# Fitting a minibinder to the strands and helices of RelE

This site on RelE, an addiction module toxin from Actinomycetota, posed a mixed chemical problem. An exposed strand offered backbone hydrogen bonds, while nearby hydrophobic side chains lay among acids, bases and small polar groups. A binder had to cover the greasy surfaces and still compensate any polar group it took away from water.

The target sequence: MLKSVFRTTQFKKDFKALLKKHYNPDKLRQAIDTLMAQDKQLLSTKYRDHQLTGSWRGYREIHIEGDWLVIYRVEKQELQLVLTRTGSHDDLF

The starting design, a 93-residue minibinder: MIIIMTEDAKEAKEYLKEADIVVVYNLKKKEVRVLVSKKAKVDKRKLRRFIRAARRIVKEVDSEEAFFRRGVRALREAGLDIEEVYHDGPNLV

Co-folded model of the target and the binder:
């Protein structure tokens, strides 16, 4: 469904930090594939996808596993996935 | 086809191992260079339409996200057979 992926500079830094902590990048790849497919059932169940509020209004988050989050948004005109942040709840909030 | 856009010219050769087309741009110099994998089968007329559009876009935007968003639209409007487009990688995660 989505056709393009943009990773913010901060997302790239976040991910490098997680790699140093030995997080499994295949889990992130699976999550990104699910976001690109826009599989709403899997996003809502496995990944607990939901809207964020307050200063994060307009963004969504998914839960990869444990305390591992991804914050993202979808640009609907061009069906672009914008990967904004990733990390633990304490890292991002 | 799989396409990577990047402002990081040093990474272009590595990206070309994973993509059919790599679009290298420079926002300061207002330049775009398009690299095509030897294995890719690309319609020359459609590619030329995209290159012309990309060269206009790089003069009109001031951020990577804006270049990427408009660049993806230009790829689609040129009629190229787009499977997925990424900003940066060789690790597409």
């Amino acid at each position: 469904m989505l056709k393009s992926v943009f990773r913010t500079t901060q997302f790239k830094k976040d991910f490098k930090a997680l790699l140093k902590k030995h997080y499994n990048p295949d889990k992130l790849r699976q999550a990104i594939d699910t976001l690109m497919a826009q599989d709403k059932q899997l996003l809502s169940t496995k990944y607990r996808d939901h809207q964020l509020t307050g200063s994060w209004r307009g963004y969504r988050e998914i839960h990869i596993e444990g305390d591992w989050l991804v914050i993202y948004r979808v640009e609907k005109q061009e069906l672009q996935l914008v990967l904004t942040r990733t990390g633990s709840h304490d890292d991002l909030f | 086809m799989i396409i990577i856009m990047t402002e990081d010219a040093k990474e272009a050769k590595e990206y070309l191992k994973e993509a059919d087309i790599v679009v290298v741009y420079n926002l300061k110099k207002k330049e775009v260079r398009v690299l095509v994998s030897k294995k890719a089968k690309v319609d020359k007329r459609k590619l030329r339409r995209f290159i012309r559009a990309a060269r206009r876009i790089v003069k009109e935007v001031d951020s990577e996200e804006a270049f990427f968003r408009r660049g993806v639209r230009a790829l689609r409007e040129a009629g190229l057979d787009i499977e997925e487009v990424y900003h940066d990688g060789p690790n597409l995660v």

All the structures and binding outcomes here were computed, and none was measured.

At the start, the binder's third helix lay across target S4 and F6 and reached toward target E78. Its fourth strand paired with the target backbone at K3 and V5, and its tail met target R7, K12 and a patch around F15. Each round made one mutation in the running best.

## The helix and the loop after it

For the E83Q variant, the predicted affinity held steady, so the starting design remained the running best. This binder loop residue only grazed target K3, whether as an acid or as a neutral amide. Its charge apparently mattered little, and some contacts lost from the helix and tail carried no evident cost.

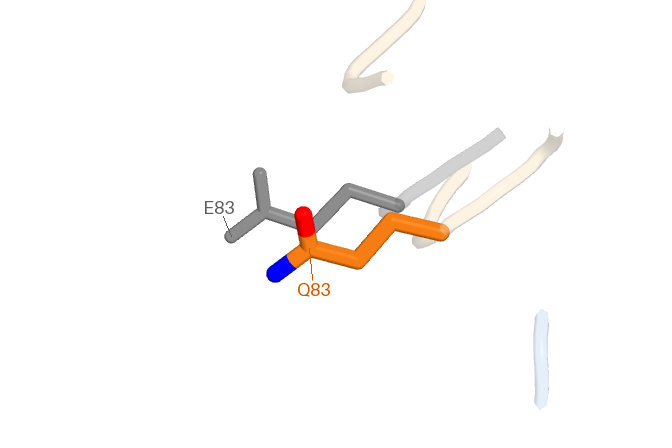
Close-up of E83Q, with the old side chain gray and the new one orange; target residues, blue in close-ups, were too distant to be drawn here. The close-ups each come from a single predicted structure, whose polar contacts are dashed; a bond that most other predictions lack is treated as absent in the text.

After R69L, the binder was predicted to bind tighter, and the mutation was kept. Leucine rested against target E75 and E78 from the third helix, just as arginine had, while binder G89 gained a backbone hydrogen bond to target R7. The arginine had formed no salt bridge with those acids, so a less flexible side chain may have supplied the same packing more cheaply.

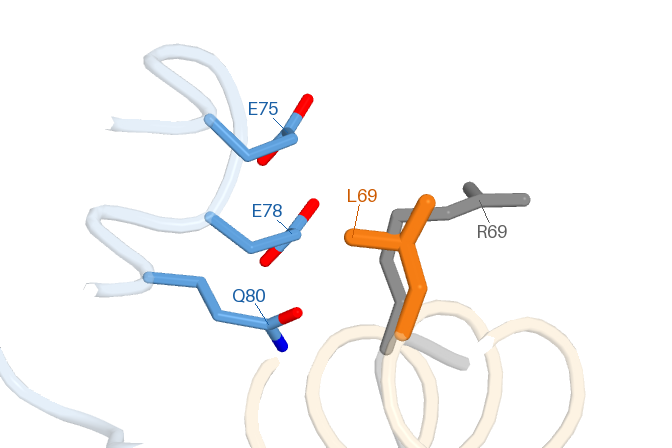
R69L with target E75, E78 and Q80.

According to the prediction, the R73H variant bound worse than the running best, and it was dropped. Binder R73, a helical turn further on, had packed against target E78 and formed a salt bridge with it. Histidine kept the packing but offered a hydrogen bond instead, and binder H87 lost its backbone bond to target R7. A shorter, mostly neutral side chain was probably a poorer partner for the carboxylate.

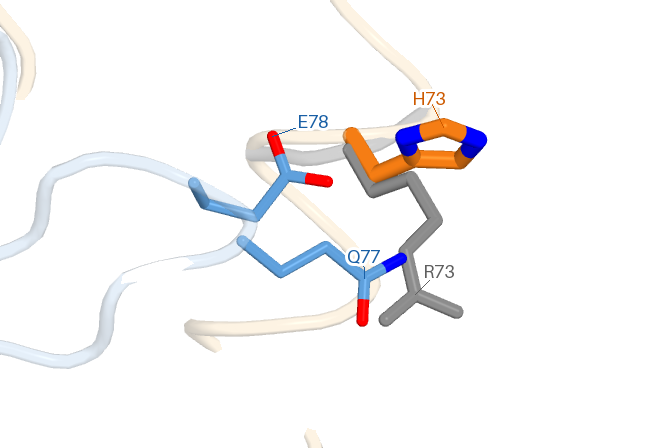
Binder mutation R73H beside target Q77 and E78.

## The tail and the paired strand

The N91D variant was modelled as a worse binder than the running best and was set aside. Both residues at this tail position merely brushed target R7 and R29, so the new charge earned no salt bridge. Binder D88 lost its backbone hydrogen bond to target R7, which suggested an indirect cost through the shape of the loop.

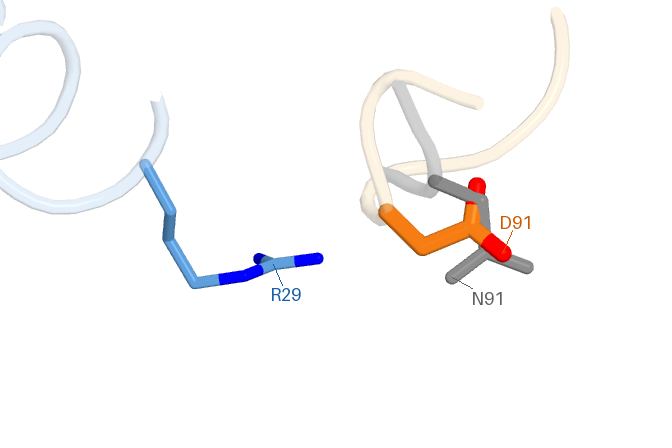
N91D near target R29.

After E84D, the binder showed a predicted loss in affinity, and glutamate stayed. In the fourth strand, E84 had only skimmed target K3, and aspartate found no lasting contact. Despite some new packing elsewhere, binder V85 and H87 lost their backbone pairing with the target strand. Aspartate is a poor strand former, which could explain why the damage fell on its neighbours.

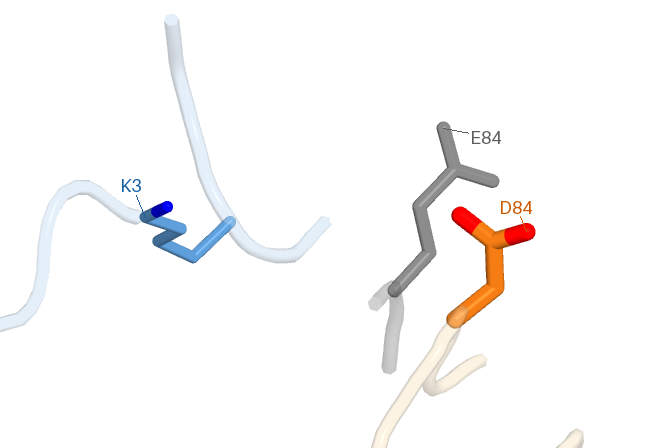
E84D alongside target K3.

## Around target F6

For the F68H variant, the predicted affinity improved, making it the running best. Phenylalanine in the third helix had lain against target S4, V5, F6 and Q80. Histidine kept the F6 contact and hydrogen-bonded to S4, so its ring plausibly served both an aromatic neighbour and a hydroxyl. Binder L69 also shifted from target E75 and E78 to Q80, gaining packing and a backbone hydrogen bond there, and binder V72 joined it against Q80.

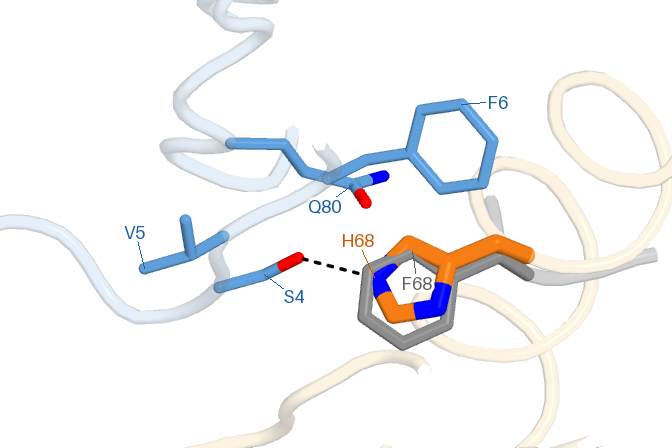
F68H among target S4, V5, F6 and Q80.

After H87Q, the binder was predicted to bind far more loosely, and the mutation was rejected. H87, in the fourth strand, had rested on target F6 and made backbone bonds to V5 and R7. Glutamine still touched F6 and added hydrogen bonds to R7, but the V5 pairing vanished, and binder H68 and V72 let go of target S4. The extra bonds apparently could not replace the fit of the ring.

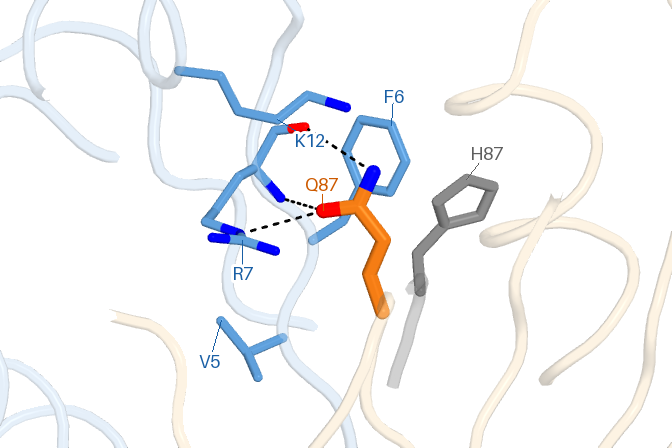
H87Q with target V5, F6, R7 and K12.

According to the prediction, the E64D variant bound far worse than the running best and went no further. Either acid at this helix position touched target F6. With aspartate, however, binder H68 lost its hydrogen bond to target S4, and binder R76 stopped packing against target E78. The shorter residue, which is less suited to helices, may have changed how the helix sat.

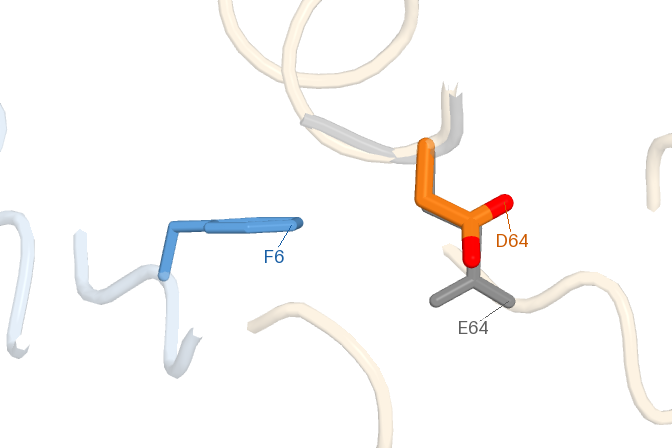
E64D against target F6.

The E65K variant was computed to be a far worse binder than the running best and was discarded. From the helix, E65 had leaned on target F6 and formed a salt bridge with the target's own R73. With lysine, the binder could not be placed reliably, so there were no new contacts to interpret. Repulsion from that arginine was a reasonable suspicion.

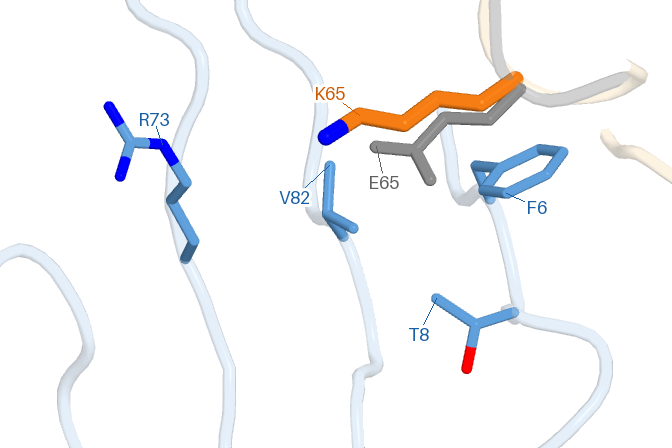
E65K with target F6, T8, R73 and V82.

After E65D, the binder showed a large predicted loss in affinity, so E65 remained. Again no trustworthy arrangement of the complex emerged. Since aspartate kept the negative charge, charge alone could not account for both results. The position probably also needed glutamate's length to lie along target F6 and reach target R73.

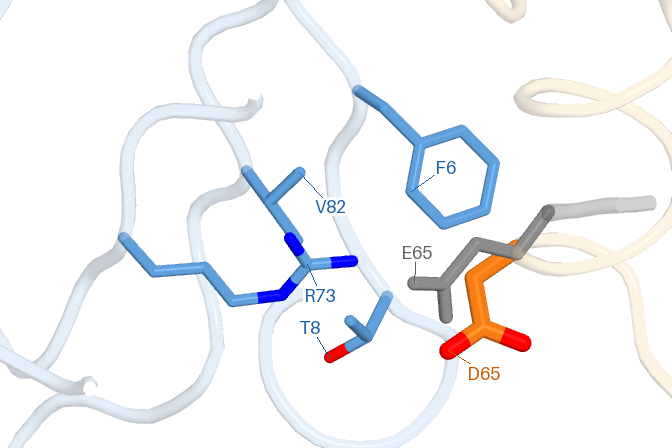
E65D with target F6, T8, R73 and V82.

## The strand and its flanking loops

For the E84R variant, the predicted affinity improved greatly, and the mutation was carried forward. Glutamate had made only glancing contact with target M1, K3 and M36. Arginine reached from the strand to hydrogen-bond with the backbone of target L2 and pack against M36, while binder L92 settled onto target R7. Where shortening had hurt, a long side chain with a donor at its tip seemed to put a nearly idle position to work.

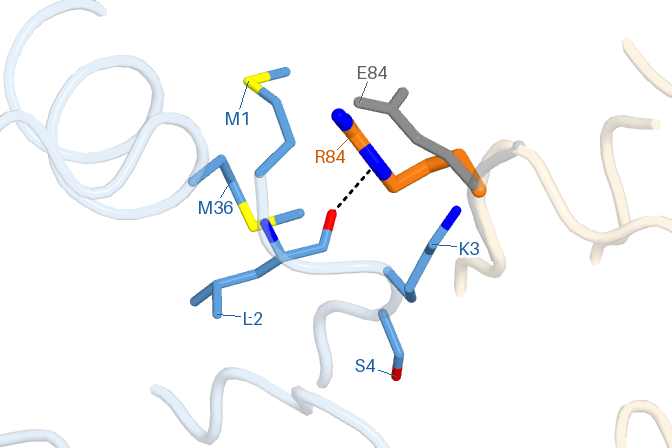
E84R among target M1, L2, K3, S4 and M36.

After H87N, the binder was expected to bind far more loosely, and histidine was retained. Asparagine preserved the contacts with target F6 and R7 and added bonds to the backbone of V5 and R7. Yet binder R84 lost its bond to target L2, and binder L92 came away from target V5 and I32. As with glutamine, local gains seemed to be outweighed by losses further off.

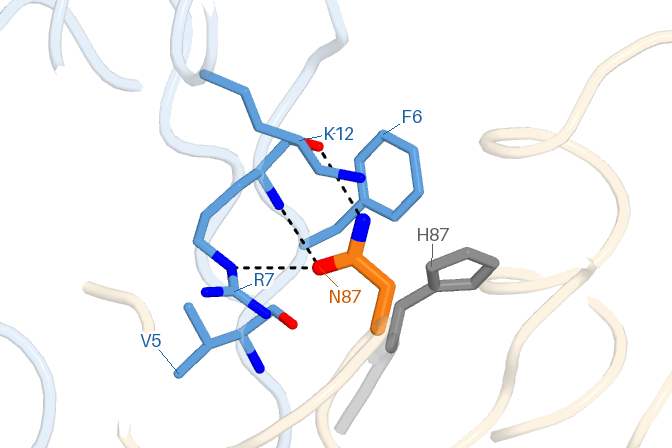
H87N with target V5, F6, R7 and K12.

According to the prediction, the V93E variant bound worse than the running best, and it was not kept. The binder's terminal valine had nestled against target F15, L28 and R29. Glutamate only brushed target R7, P25 and R29, and contacts along the tail rearranged. Hydrophobic packing was surrendered with no salt bridge in return, the likely source of the loss.

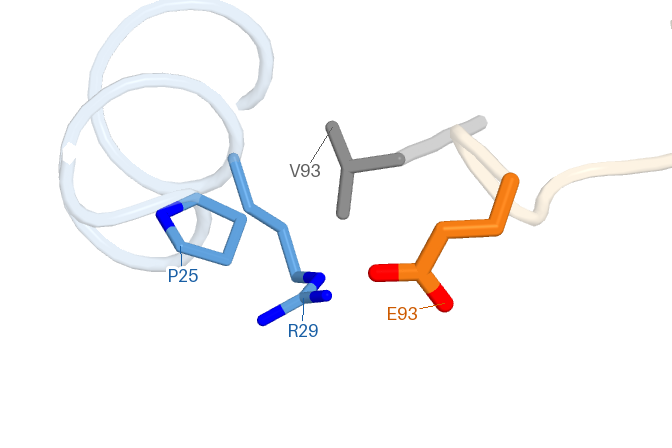
V93E near target P25 and R29, with the old binder superimposed on the new pose.

The I82V variant was modelled as about as good a binder as the running best, which stayed unchanged. This binder loop residue held target K3 through a backbone hydrogen bond, and valine did the same. A main-chain contact presumably had little need of the extra carbon, and new packing of binder V93 on target P25 made no clear difference.

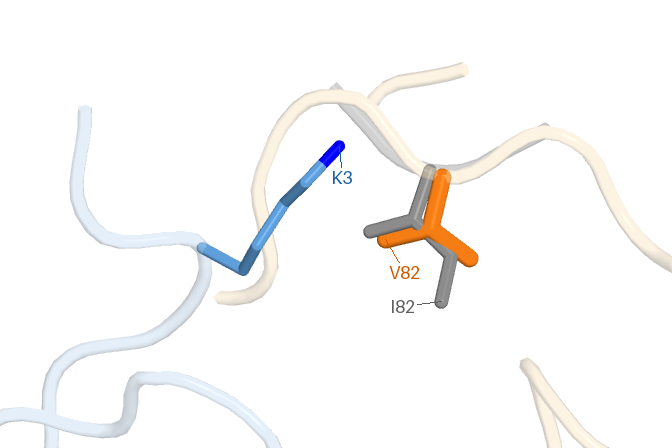
I82V beside target K3.

After H87D, the binder showed a predicted loss in affinity, and the mutation was dropped. Aspartate still touched target F6, paired with the V5 backbone and gained a salt bridge to R7. However, binder D88 lost its backbone bond to that arginine, and binder L92 its packing on it. The charge pair may have made this loss milder than with either amide, while competing with the tail for R7.

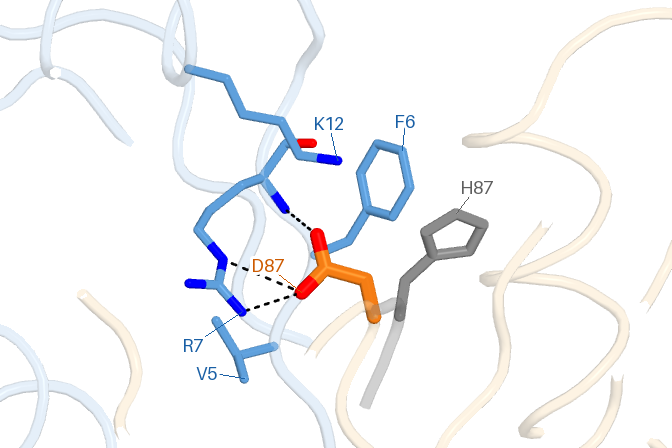
H87D with target V5, F6, R7 and K12.

## The helix face and the tail

For the L69Y variant, the predicted affinity declined sharply, so leucine stayed. L69 had by now packed against target Q80 and V82, with a backbone bond to Q80. Tyrosine hydrogen-bonded to target E75 and lay against E75, E78 and Q80, giving up V82 and the backbone bond. Binder R76 also lost its packing on target E78, suggesting that the bulky ring unseated the helix.

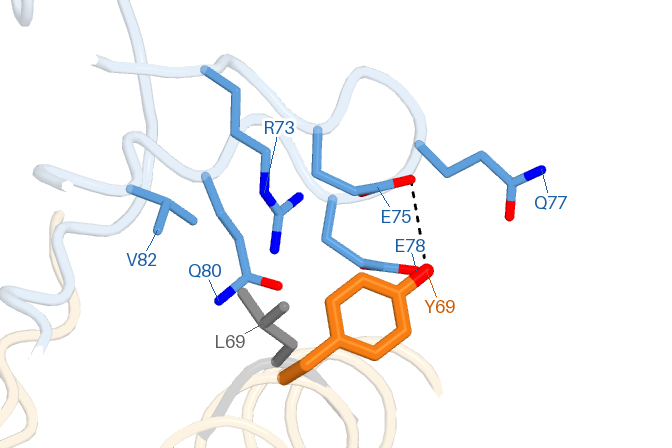
L69Y among target E75, E78, Q80 and V82.

After H68M, the binder was predicted to bind far more loosely, and the mutation was rejected. Methionine still covered target F6 but lacked histidine's hydrogen bond to S4, and binder L69 and V72 withdrew from target Q80. Taken with the original phenylalanine, this suggested that hydrophobic contact alone did not make the most of the position.

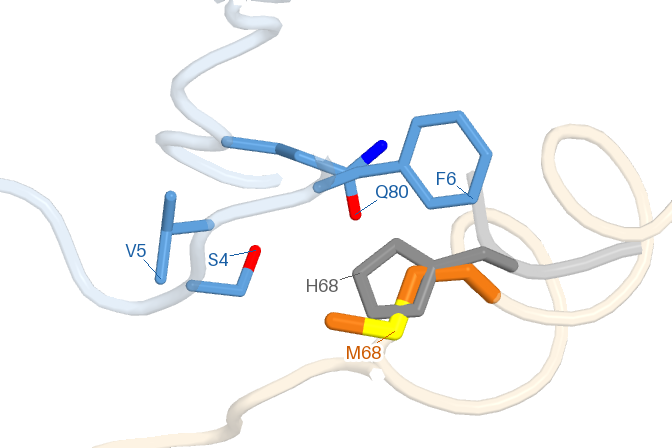
H68M with target S4, V5, F6 and Q80.

According to the prediction, N91D, tried again on the current design, bound about as well as the running best and was not adopted. Amide and acid alike made only passing contact with target R7. This time binder D88 did not lose its backbone bond to R7, which might explain why the earlier penalty did not recur.

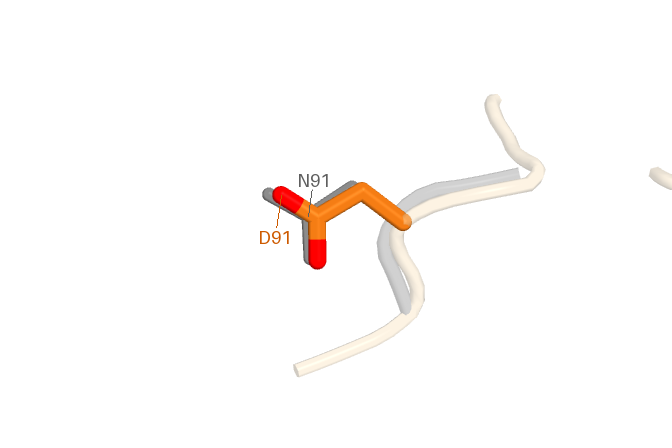
N91D, with no target residue near enough to be drawn.

## The whole interface

The overall best design carried R69L, F68H and E84R. It was predicted to bind far better than the start, with a confidently modelled interface.

Its sequence: MIIIMTEDAKEAKEYLKEADIVVVYNLKKKEVRVLVSKKAKVDKRKLRRFIRAARRIVKEVDSEEAFHLRGVRALREAGLDIERVYHDGPNLV

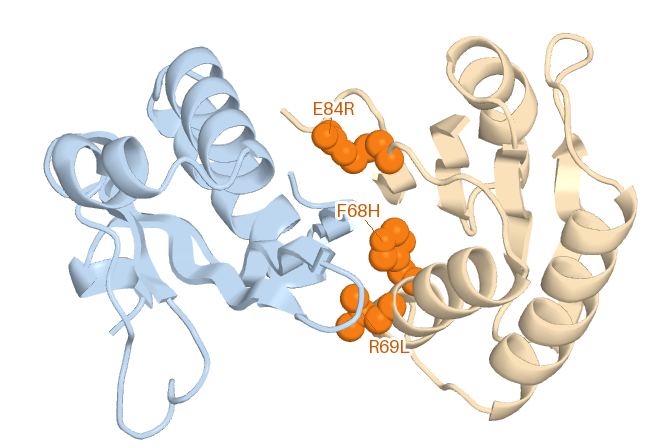
The final complex, with the target pale blue, the binder pale orange and the side chains that differ from the start as orange spheres.

Along the binder's helix, the predictions favored full-length glutamates at 64 and 65 against target F6, with the latter reaching target R73. They favored histidine at 68 to serve both target F6 and S4, leucine at 69 against target Q80 and V82, and arginine at 73 beside target E78. Binder V72 and R76 supported this face but were never varied.

Along the strand and tail, they favored intact backbone pairing through binder V85, a long hydrogen-bond donor such as arginine at 84, histidine at 87 and a hydrophobic residue at 93. Binder positions 82 and 83 tolerated conservative mutations, while the response at 91 depended on the surrounding design.

The predictions argued against shortening the interface glutamates, reversing the charge at 65, putting a bulky ring at 69 or placing an acid at 93. They also disfavored new local hydrogen bonds that came at the expense of contacts elsewhere on RelE.